Substitutions in a nanobody against a cyanobacterial protein

The target is a putative restriction endonuclease domain-containing protein from Cyanophyceae, possibly a single domain of it.

Target sequence: MAPPLLVVKVVSPGAENHRRDYFEKRNQYEWRGIAEYWMLDPVVGQMTVLGLTPQGYSEAIFVGEAVVESPSFPDWSLTAEAMLALG

Starting nanobody, numbered sequentially along the chain like the target: QVQLVESGGGLVQAGGSLRLSCTASGRTLRRLTTAWFRQAPGKERDRVSAINLINGRTWYHDSVKGRFTISRDNAKNTVYLQMNSLKPEDTAVYYCAAIVLILGDDDIIEEYWGQGTQVTVSS

Predicted starting complex, target first:
Amino acid sequence: MAPPLLVVKVVSPGAENHRRDYFEKRNQYEWRGIAEYWMLDPVVGQMTVLGLTPQGYSEAIFVGEAVVESPSFPDWSLTAEAMLALG
Amino acid sequence: QVQLVESGGGLVQAGGSLRLSCTASGRTLRRLTTAWFRQAPGKERDRVSAINLINGRTWYHDSVKGRFTISRDNAKNTVYLQMNSLKPEDTAVYYCAAIVLILGDDDIIEEYWGQGTQVTVSS
Repeated sequence: MAPPLLVVKVVSPGAENHRRDYFEKRNQYEWRGIAEYWMLDPVVGQMTVLGLTPQGYSEAIFVGEAVVESPSFPDWSLTAEAMLALG
Repeated sequence: QVQLVESGGGLVQAGGSLRLSCTASGRTLRRLTTAWFRQAPGKERDRVSAINLINGRTWYHDSVKGRFTISRDNAKNTVYLQMNSLKPEDTAVYYCAAIVLILGDDDIIEEYWGQGTQVTVSS
């Protein structure tokens, strides 16, 4: 069995990029069965984690020093601010 | 694609020191974290130490604090575990594991494990 896929996107400013990343790509990845989709939004200063469930993606939002809760990587203490500094 | 290779294990007397190395190879563009785990026969695998490669923060299990030091050399894609004042209870297979960001058509995060290196501490 292949390991679960986790896709990460750094969200660019602008309405077109927002629609693509938060709607088009979200829907595409959900349809493809991608286990997790992480959106890093440095403008807003937040990180959105989408985890696939039988009912579709479930959403959690992390900011600042909050530890990101990932179903795929439960043992790793990554914080939203550390992830947002990638780049 | 991505491989983690541990080295530096061996047999050592109690009170001695070893330095383990974990080198990443392949087309990994950024490691996000690296951790050392250990597993003694018949025991569960335990997290020993970790380093966040984004911000440099470190973590140590209480049983190794003050004796083990995790560090990095980003130019060599290597994370080290310096183990001092070794005790027989430190005997285990030591594994490095990493969360990595892989760039491609979609950027992905994956977890990789090394094959392990034996550390044996005799009394």

Every structure here is computed, and every verdict on binding comes from a predicted score rather than a measurement.

Step 1 is D107I, in the binder's CDR3. The modelled interaction gets much weaker, and the starting design remains the incumbent. Asp107 makes a main-chain hydrogen bond with Val8, in a target strand, whereas the variant cannot be placed reliably on the target. Isoleucine can in principle make the same bond, so the contacts do not explain the loss.

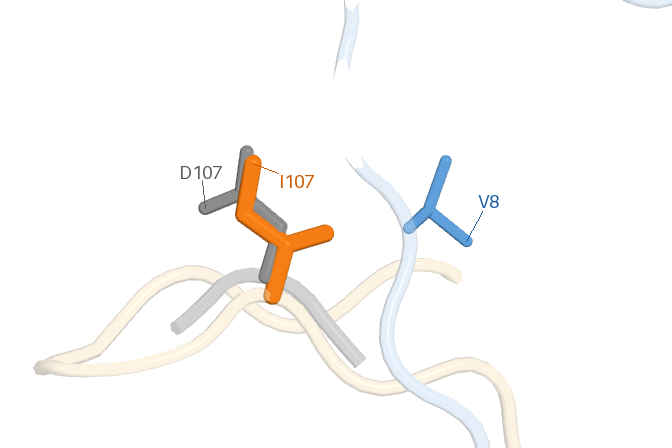
D107I beside target Val8, laid onto the earlier design's pose, with the old side chain gray, the new one orange and target residues blue. In every panel, a dashed line is a polar contact in that particular model; the description keeps to bonds found in a majority of the models.

Step 2 makes T33A in CDR1, which outperforms the start in silico and becomes the incumbent. Thr33 lies against Trp76 and Leu78 in a target loop. Ala33 keeps only Trp76, while binder Ile99 picks up Leu78. Removing a branched, polar side chain may let these hydrophobic surfaces settle together more closely.

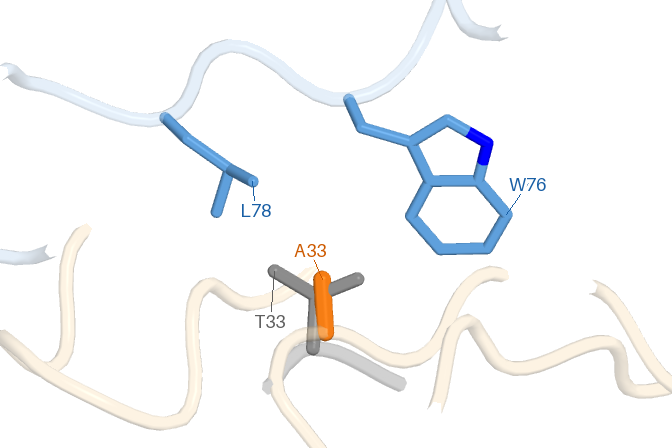
T33A with target Trp76 and Leu78.

Step 3 combines R30L in CDR1, N55H in CDR2 and L101M in CDR3. The result is inferior by the score and is set aside. Leu30 touches target Leu86 as arginine does. His55 rests on target Ala82 and Ala85, and Met101 on Val8, where the old residues only graze the surface. Binder Ile108 shifts from target Pro4 to Leu6. The added contacts bring no net benefit, and no single substitution can be blamed.

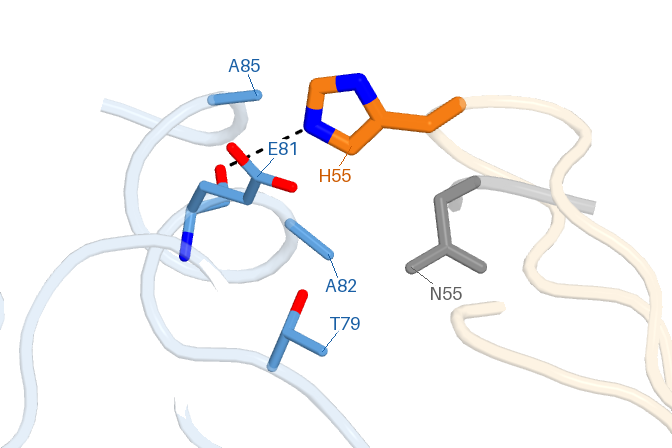
N55H with target Thr79, Glu81, Ala82 and Ala85.

Step 4 tries A35L in CDR1. It underperforms badly in silico and is dropped. Ala35 sits directly against target Trp76, and with leucine there the prediction finds no dependable complex. The likely reason is space: a methyl group fits beside the indole ring, while three more carbons would crowd it.

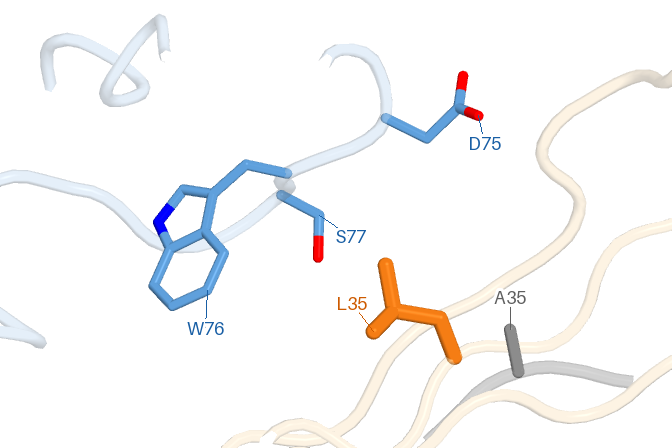
A35L with target Asp75, Trp76 and Ser77.

Step 5 is I99L in CDR3. The modelled interaction gets stronger, and this variant takes over as the incumbent. Ile99 contacts target Phe73, Trp76 and Leu78, while Leu99 keeps just the two aromatics. Leucine is the same size but branches farther from the backbone, which may fit these rings better. Shape seems to matter more here than the number of neighbours.

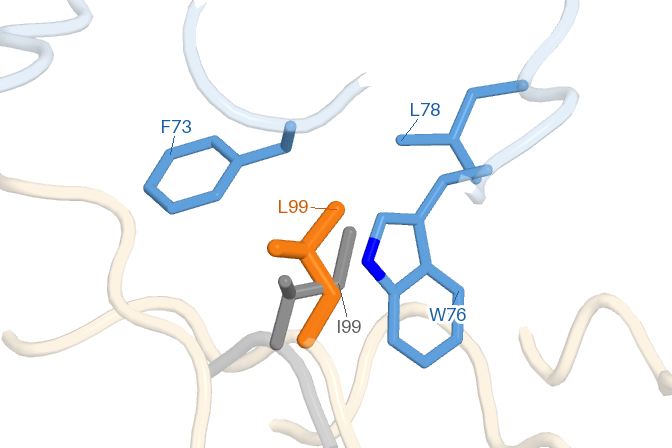
I99L with target Phe73, Trp76 and Leu78.

Step 6 places I54F in CDR2. By the score it is inferior, so Ile54 stays. Isoleucine covers Ala82, Met83 and Leu86 on a target helix, whereas phenylalanine holds Leu86 and trades the other two for Ala85. Binder Arg30 loses Leu86, and framework Arg47 gains packing against target Asp75. The rigid ring probably sits less snugly on this part of the helix.

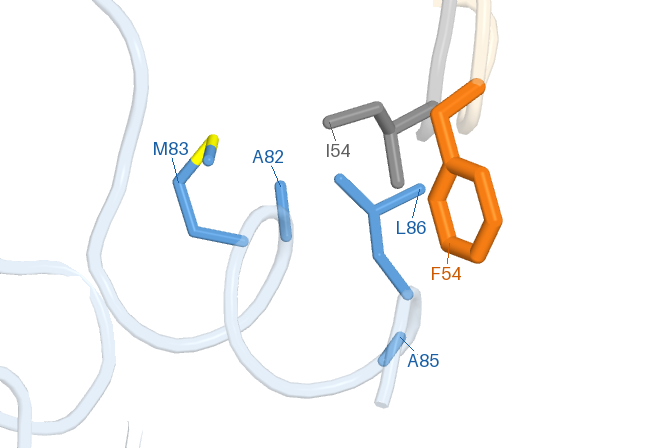
I54F with target Ala82, Met83, Ala85 and Leu86.

Step 7 tests D106E in CDR3. The score is essentially level, and the incumbent stands. Asp106 lies against target Val7 and Tyr29, hydrogen-bonds to Tyr29 and forms a salt bridge with target Arg32. Glu106 retains only the salt bridge. Elsewhere, binder Leu32 gains target Leu78 and Ile54 loses Met83. The preserved charge pairing may be why so little changes overall.

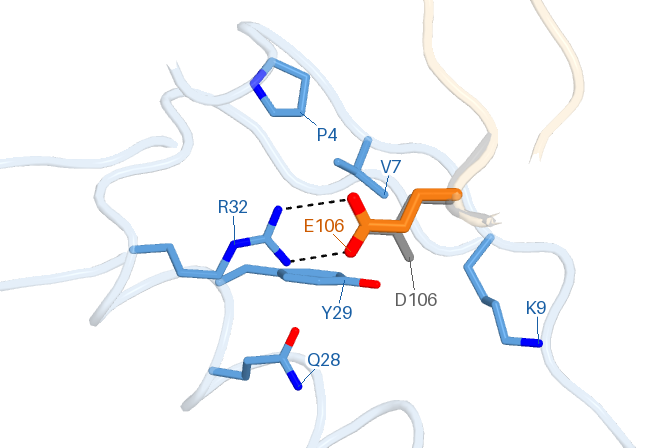
D106E with target Val7, Lys9, Tyr29 and Arg32.

Step 8 joins T34M in CDR1 with D107I and I109L in CDR3. The trio is superior by the score, and all three enter the incumbent. Met34, like threonine, only brushes target Trp76. Ile107 preserves the main-chain bond to Val8. Leu109 keeps the main-chain bond to target Leu6 and the packing against Leu6, Trp38 and Phe73, but gives up Val8. Binder Leu32 gains Leu78 as Ile54 loses Met83. No one substitution can take the credit. D107I, so costly alone in step 1, is tolerated here, suggesting that its effect depends on the surrounding sequence.

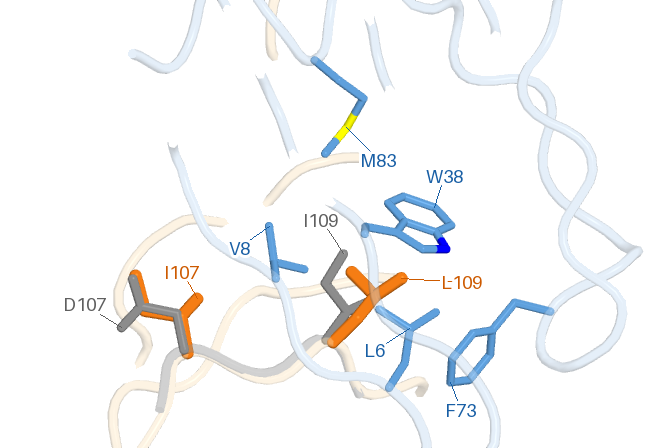
I109L and D107I with target Leu6, Val8, Trp38 and Phe73.

Step 9 brings I54L in CDR2 together with I108V and L109T in CDR3. The modelled interaction weakens sharply, and none is kept. In the incumbent, Ile54 contacts target Ala82 and Leu86, Ile108 contacts Pro4, and Leu109 lies among Leu6, Trp38 and Phe73. The variant has no trustworthy binding geometry. A small, polar threonine in that hydrophobic cluster is a plausible cause, though this step cannot separate the three.

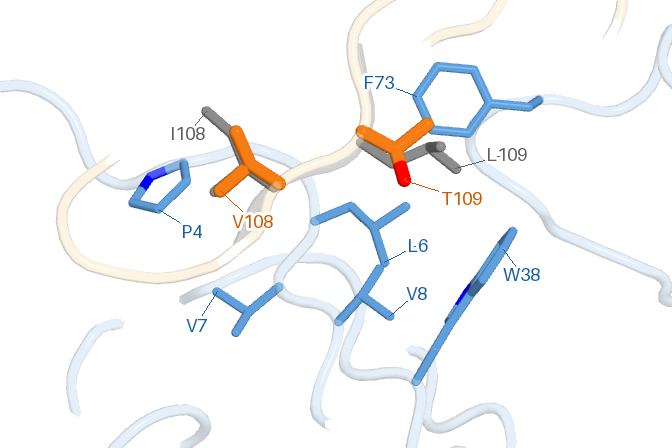
L109T and I108V with target Pro4, Leu6, Trp38 and Phe73.

Step 10 introduces L32R in CDR1, with L99A and I107L in CDR3. This set is far inferior by the score and is discarded. Binder Leu32 normally nestles among target Leu78, Met83 and Leu86, Leu99 meets Phe73 and Trp76, and Ile107 bonds to the Val8 backbone. With all three replaced, the model settles on no credible arrangement. Putting a charge into one hydrophobic patch and removing bulk from another could each contribute.

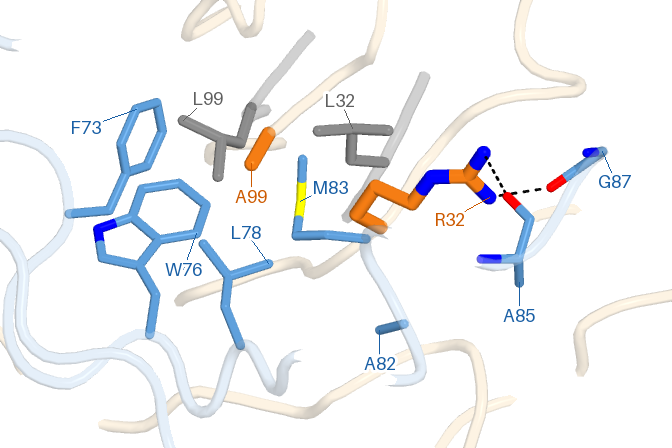
L32R and L99A with target Phe73, Trp76, Leu78 and Met83.

Step 11 returns to D106E, now on the incumbent from step 8. The modelled interaction is about unchanged, and aspartate is retained. This time glutamate keeps the packing on target Val7 and Tyr29 along with the salt bridge to target Arg32, losing only the Tyr29 hydrogen bond. In both backgrounds that bond appears dispensable, and either acid serves.

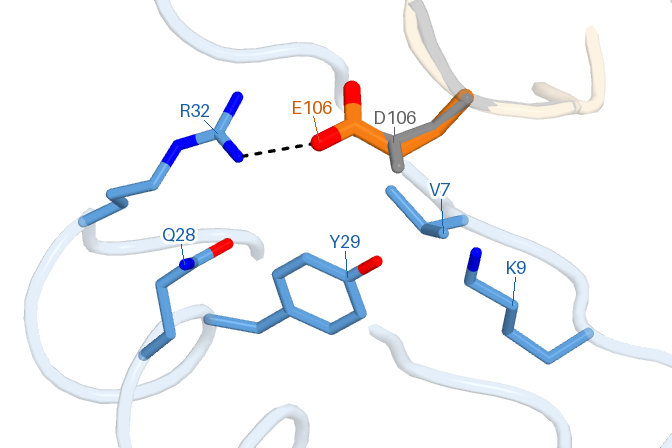
D106E with target Val7, Gln28, Tyr29 and Arg32.

Step 12 makes E111W in CDR3, which heavily underperforms the incumbent in silico and is not adopted. Glu111 rests on target Phe73 and hydrogen-bonds to Trp76, although it lies near the like charge of Asp75. Tryptophan removes that possible repulsion, yet yields no reliably placed complex. Its bulk, or the loss of the hydrogen-bond acceptor, probably outweighs any electrostatic relief.

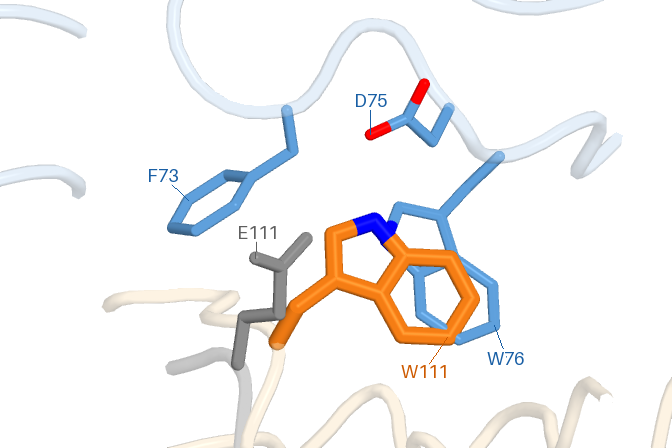
E111W, laid onto the earlier design's pose, with target Phe73, Asp75 and Trp76.

Step 13 is I108F in CDR3. It is superior by the score and becomes the incumbent. Ile108 touches target Pro4, whereas Phe108 lies across Leu5 and Val7. Alternate side chains of a strand point the same way, so these two present a continuous hydrophobic face, which a broad ring is probably well suited to cover.

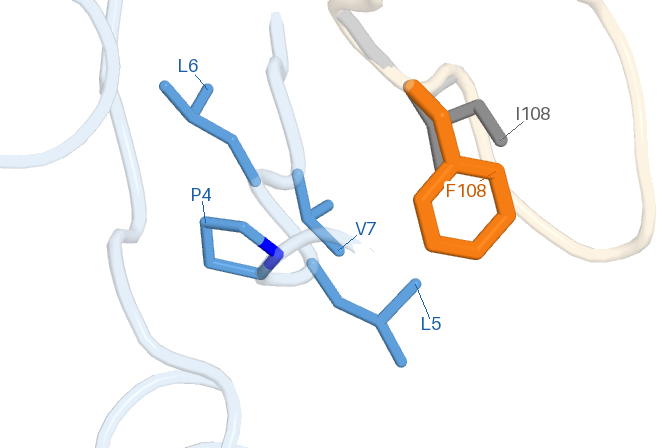
I108F with target Pro4, Leu5, Leu6 and Val7.

Step 14 combines N52F and I54V in CDR2 with A98W in CDR3. The modelled interaction gets weaker, leaving the incumbent in place. Phe52 packs against target Leu78, which asparagine hardly reaches. Val54 keeps Leu86 but exchanges Ala82 for Ala85, and Trp98 is as marginal to target Trp76 as alanine is. Binder Arg30 gains a hydrogen bond to the Leu86 backbone, and Leu99 gains Leu78 while Leu32 loses it. Packing around Leu78 seems to be redistributed rather than improved, but the individual effects are unresolved.

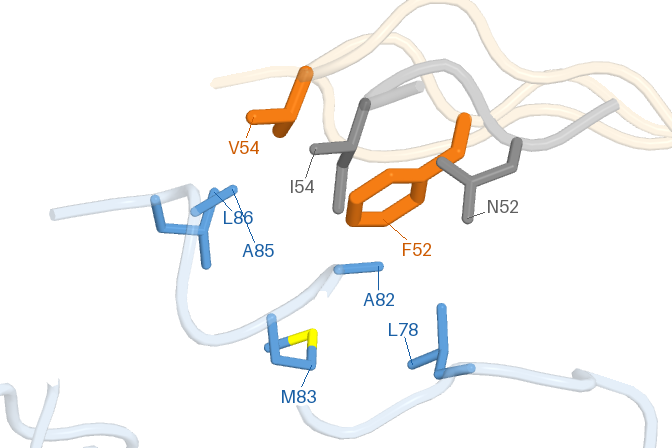
I54V and N52F with target Leu78, Ala82, Ala85 and Leu86.

Step 15 applies R30K and M34Y in CDR1, plus D106Y in CDR3. In silico the variant underperforms by a wide margin, and it is rejected. Lys30 still touches target Leu86, and Tyr34 remains at the fringe of Trp76. Tyr106 keeps the packing on Val7 and Tyr29, but loses the Tyr29 hydrogen bond and replaces the salt bridge to target Arg32 with a hydrogen bond. Binder Leu32 also loses Leu78. Since glutamate is tolerated at 106, the missing charge is a reasonable suspect, though it is not tested alone.

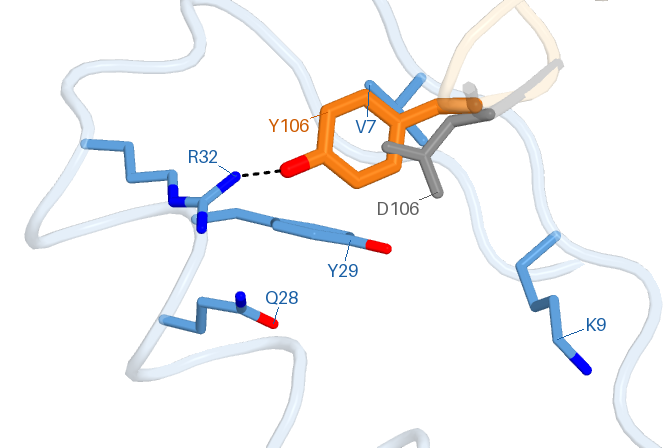
D106Y with target Val7, Lys9, Tyr29 and Arg32.

Step 16 tries F108R in CDR3. The modelled interaction becomes much weaker, so Phe108 stays. Where the ring covers target Leu5 and Val7, arginine makes only glancing contact with Leu5 and Leu6. A flexible, charged side chain appears to be a poor cover for this nonpolar face, consistent with the gain in step 13.

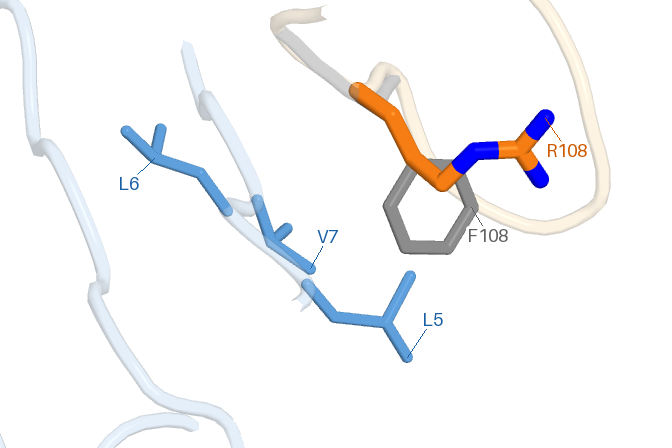
F108R with target Leu5, Leu6 and Val7.

Step 17 is L109S in CDR3. It is greatly inferior by the score, and the incumbent holds. Leu109 bonds to the backbone of target Leu6 and packs among Leu6, Trp38 and Phe73, while the serine variant cannot be positioned with confidence. Serine could still offer the main-chain bond, so the missing hydrophobic bulk is the likely cause. That reading also fits the threonine variant of step 9 and the acceptance of both isoleucine and leucine.

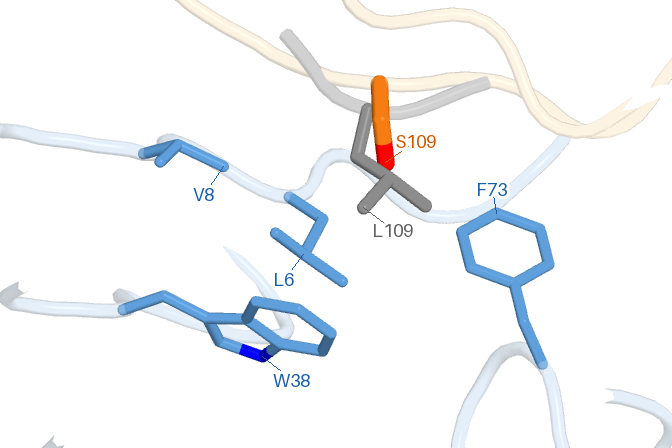
L109S, laid onto the earlier design's pose, with target Leu6, Val8, Trp38 and Phe73.

The best design overall is the incumbent from step 13, carrying T33A, T34M, I99L, D107I, I108F and I109L. It is far superior to the start by the score, and its interface is predicted with confidence.

Final sequence: QVQLVESGGGLVQAGGSLRLSCTASGRTLRRLAMAWFRQAPGKERDRVSAINLINGRTWYHDSVKGRFTISRDNAKNTVYLQMNSLKPEDTAVYYCAALVLILGDDIFLEEYWGQGTQVTVSS

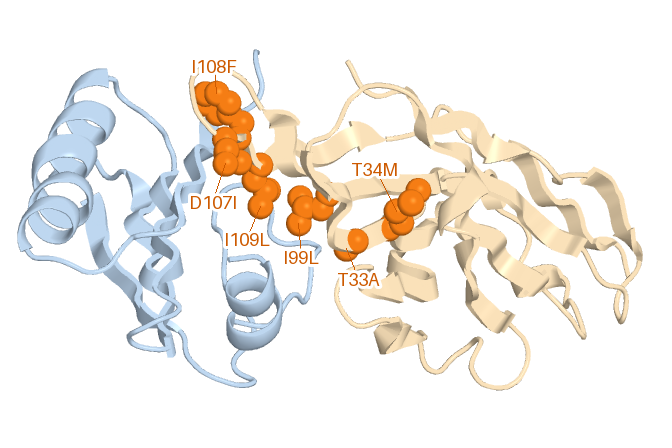
The whole final complex, with the target pale blue, the binder pale orange and the side chains that differ from the start as orange spheres.

Against this target, the predictions favor a CDR3 that runs along the Leu5 to Val8 strand, with main-chain bonds from binder positions 107 and 109. Position 109 needs a sizeable aliphatic side chain, leucine or isoleucine, to meet target Leu6, Trp38 and Phe73. Position 108 does best with phenylalanine over Leu5 and Val7. Either acid suits position 106, opposite target Arg32, while isoleucine at 107 is accepted only in some sequence contexts.

Around target Trp76, the predictions favor alanine at binder positions 33 and 35, leucine at 99 and the hydrogen-bonding glutamate at 111, with framework Arg47 bonding to the same target loop. On the Ala82 to Leu86 helix, they support keeping binder Leu32 and Ile54, although Leu32 is only changed alongside other residues. They argue against extra bulk at 35, 54 and 111, a positive charge at 108 and small polar residues at 109. Close fit and matched chemistry appear to count for more than added contacts.